# Designing a nanobody against an HPt domain

The target is an HPt (histidine phosphotransfer) domain-containing protein from the Terrabacteria group. The site is a mostly helical surface mixing leucines and tyrosines with polar side chains. Nothing here was tested at the bench: all structures and effects on binding are model predictions.

Target sequence: MGKYFDYKVAMSYLGGLDSLFRKVAGSFLEEYTDFDLKVKKALVEEEASAKDYMNSKLYALLHTLKGITLNLGFKQLYDELLPILASLKSGNYEKEKIASVLNTFDASFKELKEFIF

Starting nanobody: QVQLQESGGGLEQPGGSLRLSCATSGVLVSSYNMGWYRQAPGKQRELVATFLAIGKPGYADFVEGRFTISRDNAKNTVYLQMNGLRPEDTAVYYCHAPMAGGRGGEPLEYWGQGTQVTVSS

Numbering runs sequentially along each chain, without an antibody scheme. Initially, binder Asn33 in CDR1 hydrogen-bonds to target Asn71 and the backbone of target Tyr13. Framework Leu47 rests on target Gly15 and Leu17, CDR2's Leu52 on target Leu14 and Leu20, and the backbone of CDR3's Gly101 hydrogen-bonds to target Tyr78.

Each round makes swaps in the incumbent, the best binder so far, and is judged against it.

## The leucine patch and the surrounding loops

Problem 1. Assume Ser31 to Thr (CDR1) and Thr50 to Trp (CDR2). Ser31 has no lasting contact, while Thr50 grazes target Leu14, Leu17 and Leu20. Is binding predicted to drop?

Solution. Yes, it is predicted to drop, and no reliable pose emerges. Tryptophan may crowd the leucines, but the two swaps cannot be judged separately.

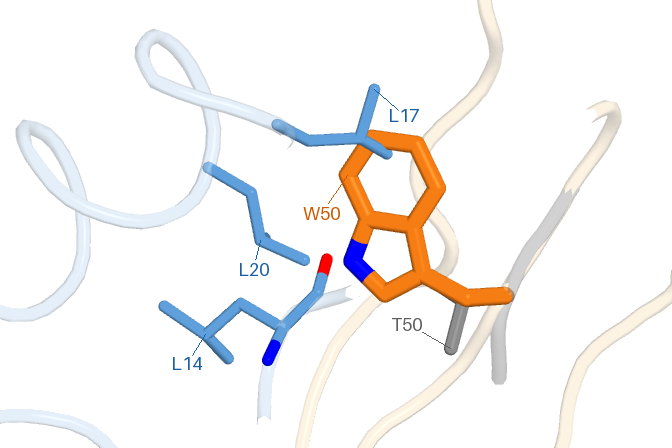
Thr50 to Trp, overlaid on the earlier pose near target Leu14, Leu17 and Leu20, with the old side chain gray, the new orange and the target blue. Each close-up shows one of several predicted models, with close polar atoms joined by dashes; some don't hold up in repeat predictions, and the text doesn't count them.

Problem 2. Are Leu52 to Asn, Gly58 to Arg (both CDR2) and Gly102 to Ser (CDR3) an upgrade? Leu52 rests on target Leu14 and Leu20, Gly58 brushes target Leu17 and Leu20, and Gly102 holds nothing steadily.

Solution. No, they are a predicted downgrade, with the binder's placement uncertain. Polar and charged groups probably suit this oily patch poorly.

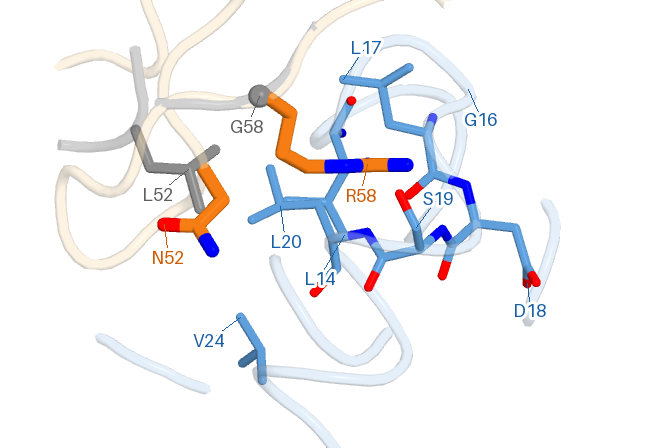
Leu52 to Asn and Gly58 to Arg, overlaid on the earlier pose near target Leu14, Leu17 and Leu20.

Problem 3. CDR3's Pro98 lightly touches target Tyr13. Does Pro98 to Trp weaken or strengthen the association?

Solution. It weakens the predicted association and leaves no trustworthy pose. The double ring may be too large for this spot.

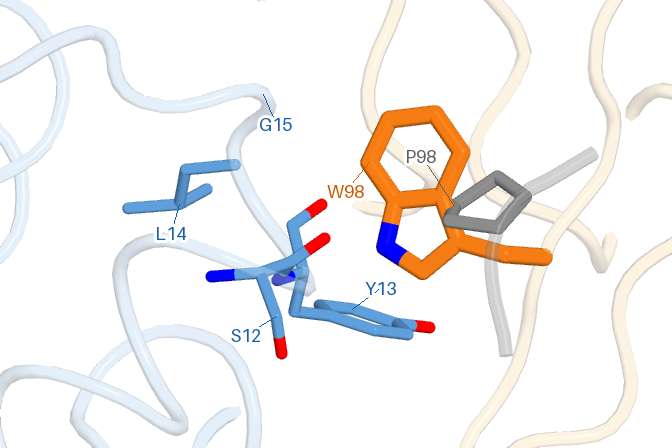
Pro98 to Trp, overlaid on the earlier pose near target Ser12 and Tyr13.

Problem 4. What is the likely effect of Ile54 to Asn (CDR2) with Gly102 to Met? Ile54 skims target Asn71, and Gly102 has no regular partner.

Solution. A loss in binding is predicted. The model cannot settle on a pose, and the sparse original contacts offer no explanation.

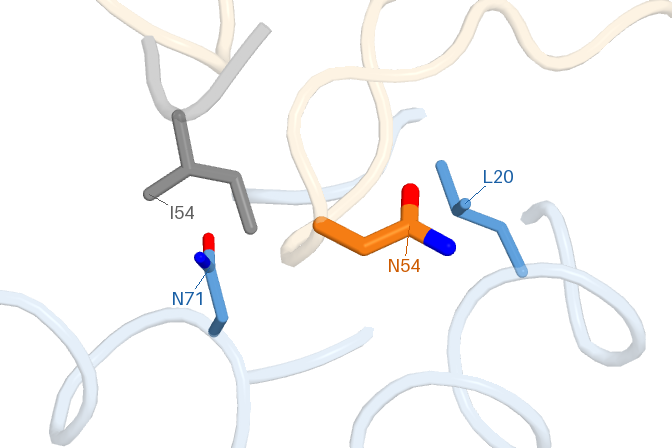
Ile54 to Asn, overlaid on the earlier pose near target Leu20 and Asn71.

Problem 5. Gly58 to Trp replaces a residue that brushes target Leu17 and Leu20. Would dropping this variant mean missing a better binder?

Solution. No, predicted binding declines, with no dependable pose. Tryptophan is hydrophobic like the leucines, but its bulk may upset the fit that glycine allows.

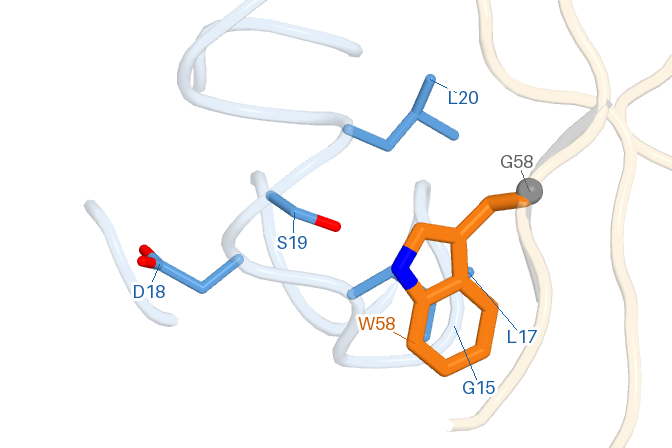
Gly58 to Trp, overlaid on the earlier pose near target Leu17 and Leu20.

Problem 6. Assume Asn33 to Arg, replacing the hydrogen-bond partner of target Asn71 and the target Tyr13 backbone. Is binding predicted to drop?

Solution. Yes, the prediction worsens and the pose becomes uncertain. Asparagine's short amide both donates and accepts hydrogen bonds, and the longer, charged arginine probably cannot bridge the same partners.

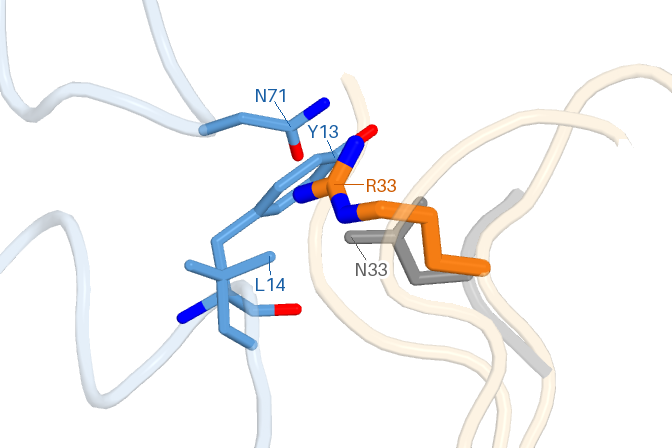
Asn33 to Arg, overlaid on the earlier pose near target Tyr13 and Asn71.

Problem 7. Are Thr50 to Ala, Tyr59 to Val (CDR2) and Gly104 to Glu (CDR3) an upgrade? Thr50 grazes the target's three leucines, Tyr59 just reaches target Leu17, and Gly104 has no lasting contact.

Solution. No, this is a predicted downgrade without a credible pose. Shrinking two side chains may loosen the fit, though the glutamate could equally be responsible.

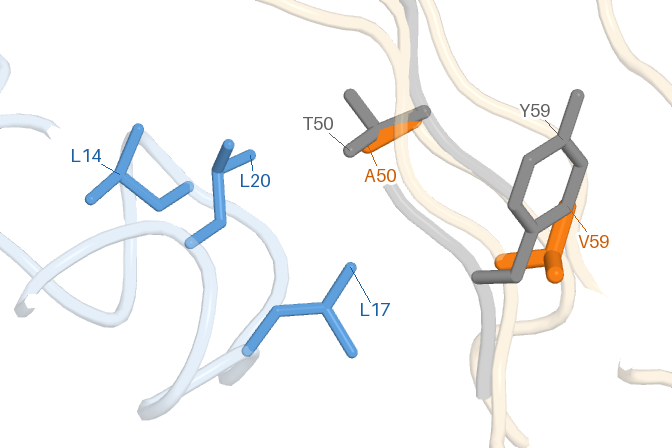
Thr50 to Ala and Tyr59 to Val, overlaid on the earlier pose near target Leu14, Leu17 and Leu20.

Problem 8. Do Ile54 to Val, Arg103 to Ile (CDR3) and Gly104 to Asp weaken or strengthen the association? Ile54 skims target Asn71, and the other two hold nothing steadily.

Solution. They weaken it in the model, which finds no convincing placement. The contacts do not reveal why.

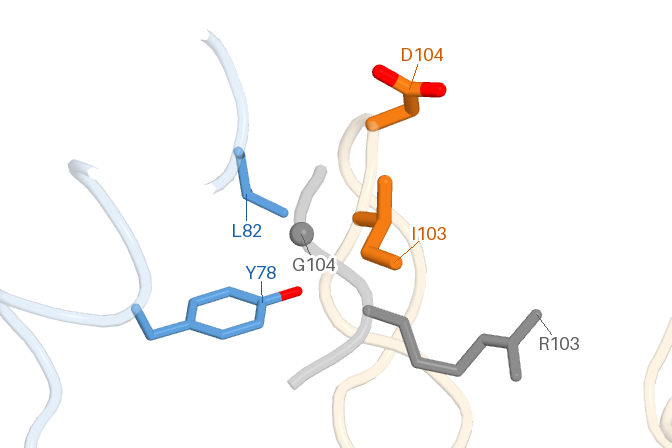
Arg103 to Ile and Gly104 to Asp, overlaid on the earlier pose near target Tyr78 and Leu82.

## CDR3 and the target's tyrosines

Problem 9. What is the likely effect of Ala100 to Pro, at a CDR3 position with no stable contact?

Solution. A large gain in binding is predicted, and this variant becomes the incumbent. The pose shifts, Pro100 settles against target Leu70 and Tyr78, and binder Pro107 meets target Ser12. Proline's ring probably supplies a compact hydrophobic surface while favoring a useful bend in the loop.

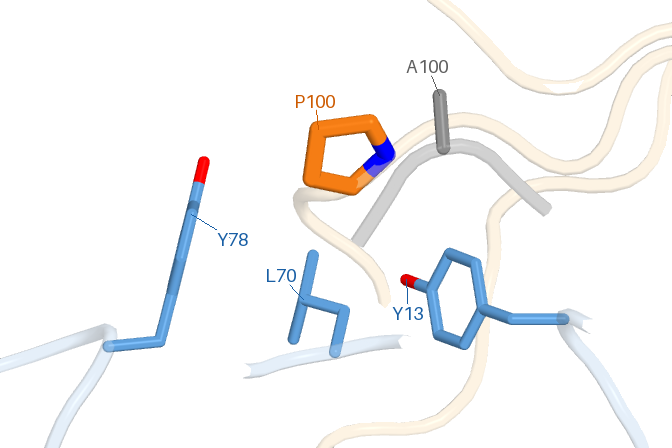
Ala100 to Pro, with target Tyr13, Leu70 and Tyr78.

Problem 10. Pro98 to Ile and Pro107 to Ser alter two CDR3 residues that now lie against target Tyr13, with Pro107 also on target Ser12. Would dropping this variant mean missing a better binder?

Solution. No, predicted binding declines sharply. Ile98 keeps its contact, but Ser107 loses both partners and binder Pro100 leaves target Tyr78. This suggests, without isolating it, that the ring at 107 supports the loop.

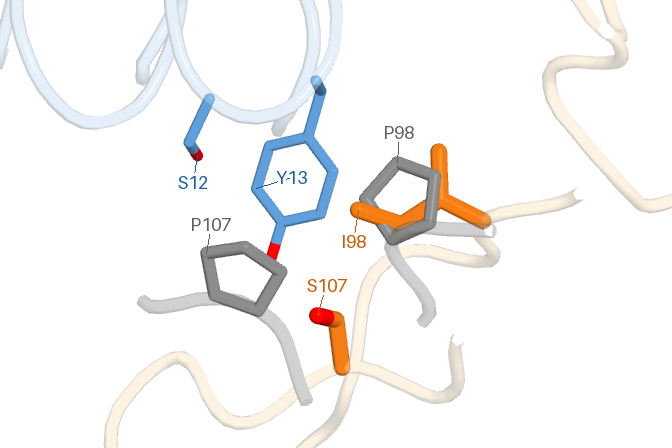
Pro98 to Ile and Pro107 to Ser, with target Ser12 and Tyr13.

Problem 11. Assume Met99 to Gly, at a CDR3 position that only grazes target Tyr13. Is binding predicted to drop?

Solution. Yes, it is predicted to drop steeply. Gly99 still grazes the tyrosine, but neighboring Pro100 loses target Leu70. Glycine may make this stretch too flexible, so a residue can matter even with little direct contact.

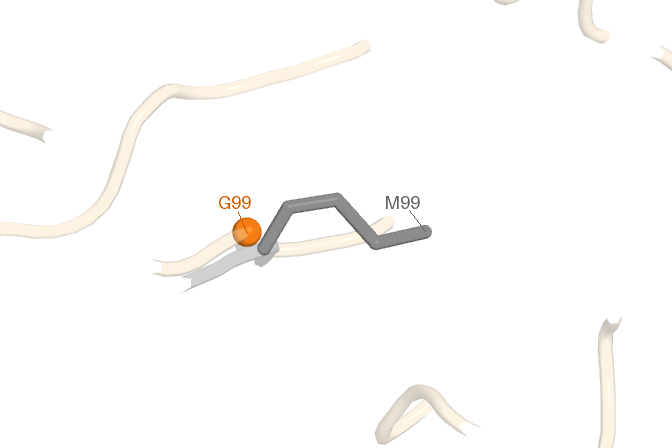
Met99 to Gly, with no target residue near enough to draw.

Problem 12. Are Pro100 to Met and Gly105 to Val (CDR3) an upgrade? Pro100 sits on target Leu70 and Tyr78, while Gly105 brushes target Val9, Tyr13 and Lys75.

Solution. No, they are a large predicted downgrade. Met100 hardly reaches proline's partners, and Val105 has no steady contact. The pose shifts, moving binder Leu52 off target Leu14 and onto Val24, and binder Ala53 onto target Gly67 and Ile68. Either larger side chain may distort CDR3.

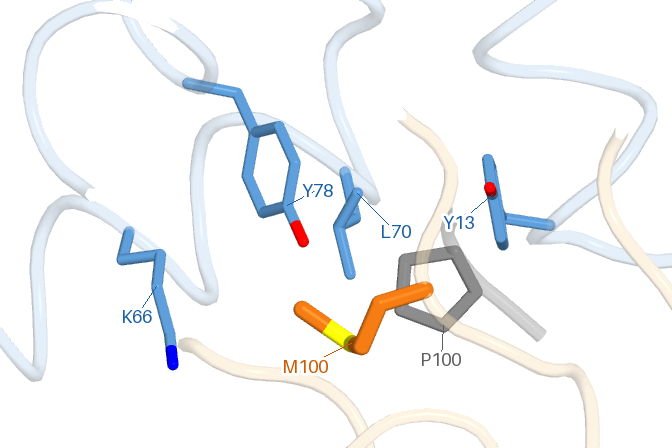
Pro100 to Met, with target Tyr13, Leu70 and Tyr78.

## CDR2 and CDR3 across the helical face

Problem 13. Do Pro57 to Ala (CDR2) and Pro98 to Ile weaken or strengthen the association? Pro57 skims target Leu20, and Pro98 rests on target Tyr13.

Solution. They strengthen the predicted association, and both enter the incumbent. Ile98 stays on Tyr13, and the Ala57 backbone hydrogen-bonds to target Lys23. Binder Ile54 gains target Val24 and the binder's Gly104 backbone bonds to target Asp79, though Pro107 leaves target Ser12. Removing prolines may let both loops settle. Neither swap earns sole credit, but Ile98 now looks an unlikely sole cause of round 10's loss.

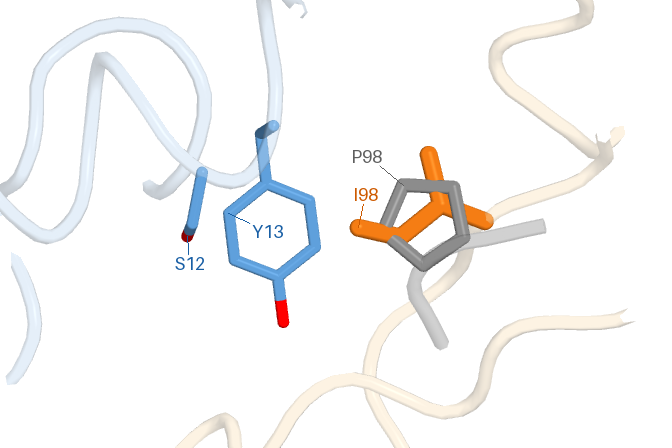
Pro98 to Ile, with target Ser12 and Tyr13.

Problem 14. What is the likely effect of Leu52 to Ile, Gly58 to Met and Tyr59 to Gln? Leu52 lies on target Leu14 and Leu20, Gly58 brushes target Leu17 and Leu20, and Tyr59 grazes target Leu17.

Solution. A large loss is predicted. Ile52 now rests on target Asn71, Met58 on target Leu20 and Val24, and Gln59 brushes target Lys23. Binder Ile54 trades target Val24 for Gly67 and Ile68, while binder Asp61 forms a salt bridge with target Lys23. These new contacts apparently cannot replace leucine's fit against the patch.

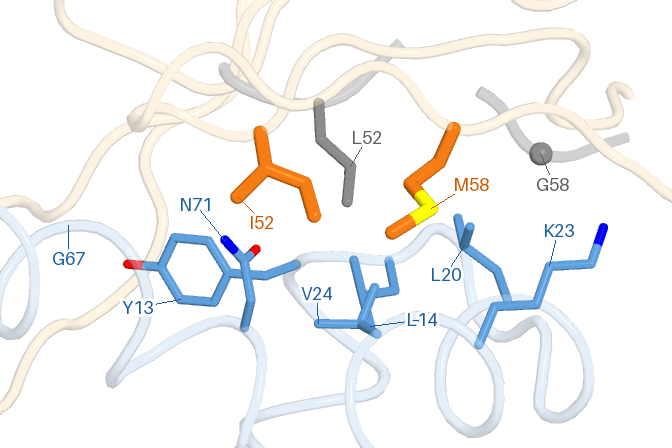
Leu52 to Ile and Gly58 to Met, with target Leu14, Leu20, Val24 and Asn71.

Problem 15. Leu52 to Gln and Gly104 to Ile alter the residue covering target Leu14 and Leu20 and the one whose backbone bonds to target Asp79. Would dropping this variant mean missing a better binder?

Solution. No, predicted binding falls heavily and no reliable pose remains. Glutamine may suit the leucines poorly, and isoleucine may restrict a backbone shape that glycine permits.

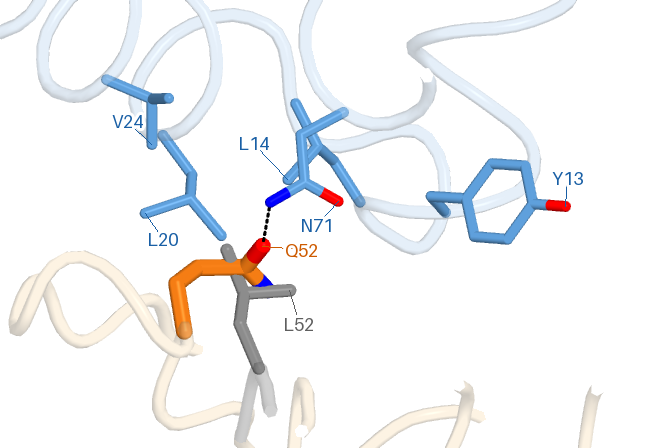
Leu52 to Gln, with target Leu14, Leu20 and Val24.

Problem 16. Assume Pro100 to Gly, Arg103 to Ala and Glu109 to Gln, all in CDR3. Pro100 contacts target Tyr13, Leu70 and Tyr78, Arg103 grazes target Asp79 and Leu82, and Glu109 has no steady partner. Is binding predicted to drop?

Solution. No, it is predicted to rise, and all three swaps carry forward. The backbones of binder Gly100 and Gly101 hydrogen-bond to target Tyr78, Ala103 nestles against target Asp79, and Gln109 stays unengaged. Small residues may let the loop approach closely, exchanging proline's packing for hydrogen bonds, although no swap is isolated.

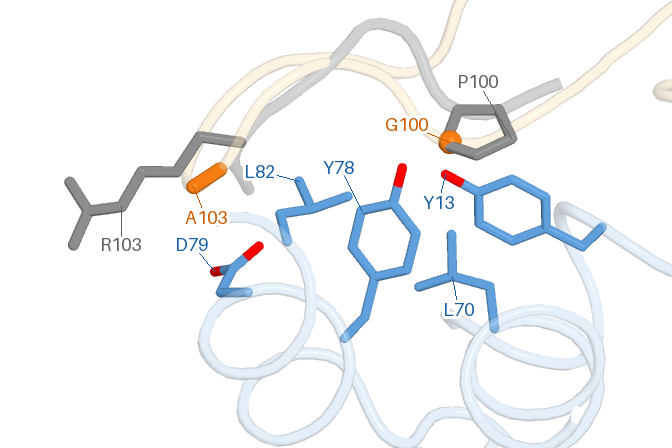
Pro100 to Gly and Arg103 to Ala, with target Leu70, Tyr78 and Asp79.

Problem 17. Is Tyr59 to Ile an upgrade, given that the tyrosine only grazes target Leu17?

Solution. No, it is a predicted sideways move, so the incumbent stays. Isoleucine touches Leu17 just as lightly, suggesting that the aromatic ring contributes little.

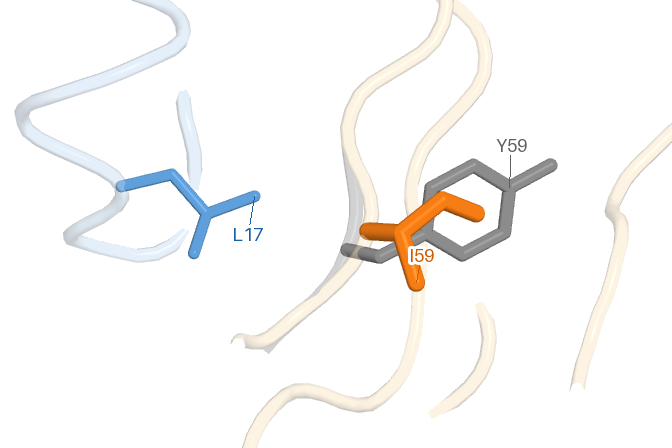
Tyr59 to Ile, with target Leu17.

Problem 18. Do Lys56 to Ile (CDR2), Met99 to Lys and Ala103 to Arg weaken or strengthen the association? Lys56 skims target Leu20, Val24 and Ser27, Met99 grazes target Tyr13, and Ala103 rests on target Asp79.

Solution. They do neither appreciably in the model, and the incumbent stands. Ile56 leans on target Lys23, while Lys99 and Arg103 keep their predecessors' contacts. Binder Gly102 takes over backbone bonding to target Tyr78 from Gly100 and Gly101, and binder Ile54 loses target Val24. Gains and losses may cancel.

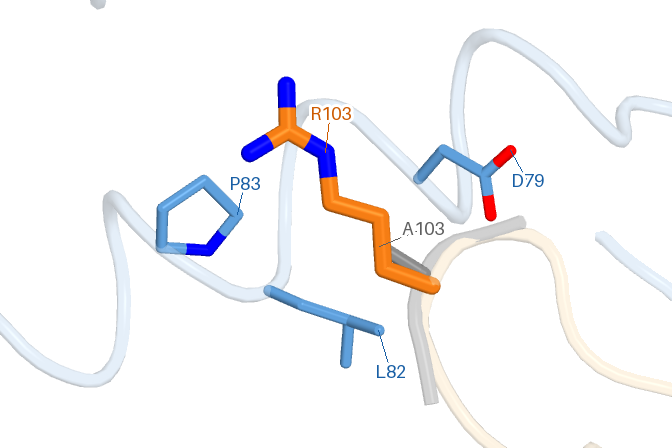
Ala103 to Arg, with target Asp79, Leu82 and Pro83.

## What the target wants

The best design comes from round 16. It differs from the start by Pro57 to Ala, Pro98 to Ile, Ala100 to Gly, Arg103 to Ala and Glu109 to Gln. Its predicted binding is far better, and its interface is modelled with confidence.

Final nanobody: QVQLQESGGGLEQPGGSLRLSCATSGVLVSSYNMGWYRQAPGKQRELVATFLAIGKAGYADFVEGRFTISRDNAKNTVYLQMNGLRPEDTAVYYCHAIMGGGAGGEPLQYWGQGTQVTVSS

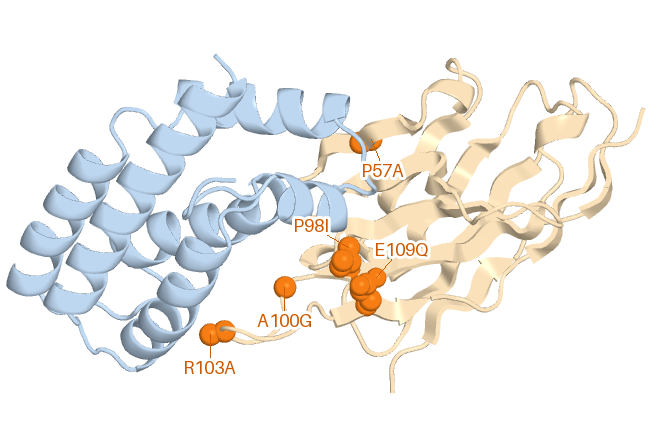
The final complex, with the target pale blue, the binder pale orange and side chains that differ from the start as orange spheres.

The predictions favor hydrophobic cover for the target's oily patch: binder Leu47 on Gly15 and Leu17, binder Leu52 on Leu14 and Leu20, and binder Ile54 on Val24. Alongside, binder Asn33 offers a short amide to target Asn71 and the Tyr13 backbone.

In CDR3, they favor compact nonpolar residues, Ile98 and Pro107, against target Tyr13. Binder Gly100 and Gly101 present their backbones to target Tyr78, while Ala103 and the Gly104 backbone meet target Asp79. Position 100 does well with proline's packing or, in the final combination, glycine's hydrogen bonding.

They disfavor tryptophan at binder positions 58 and 98, arginine at 33 and glycine at 99, each tested alone. Replacing Leu52, Gly104 or Pro107 also looks risky, although that evidence comes only from combined swaps.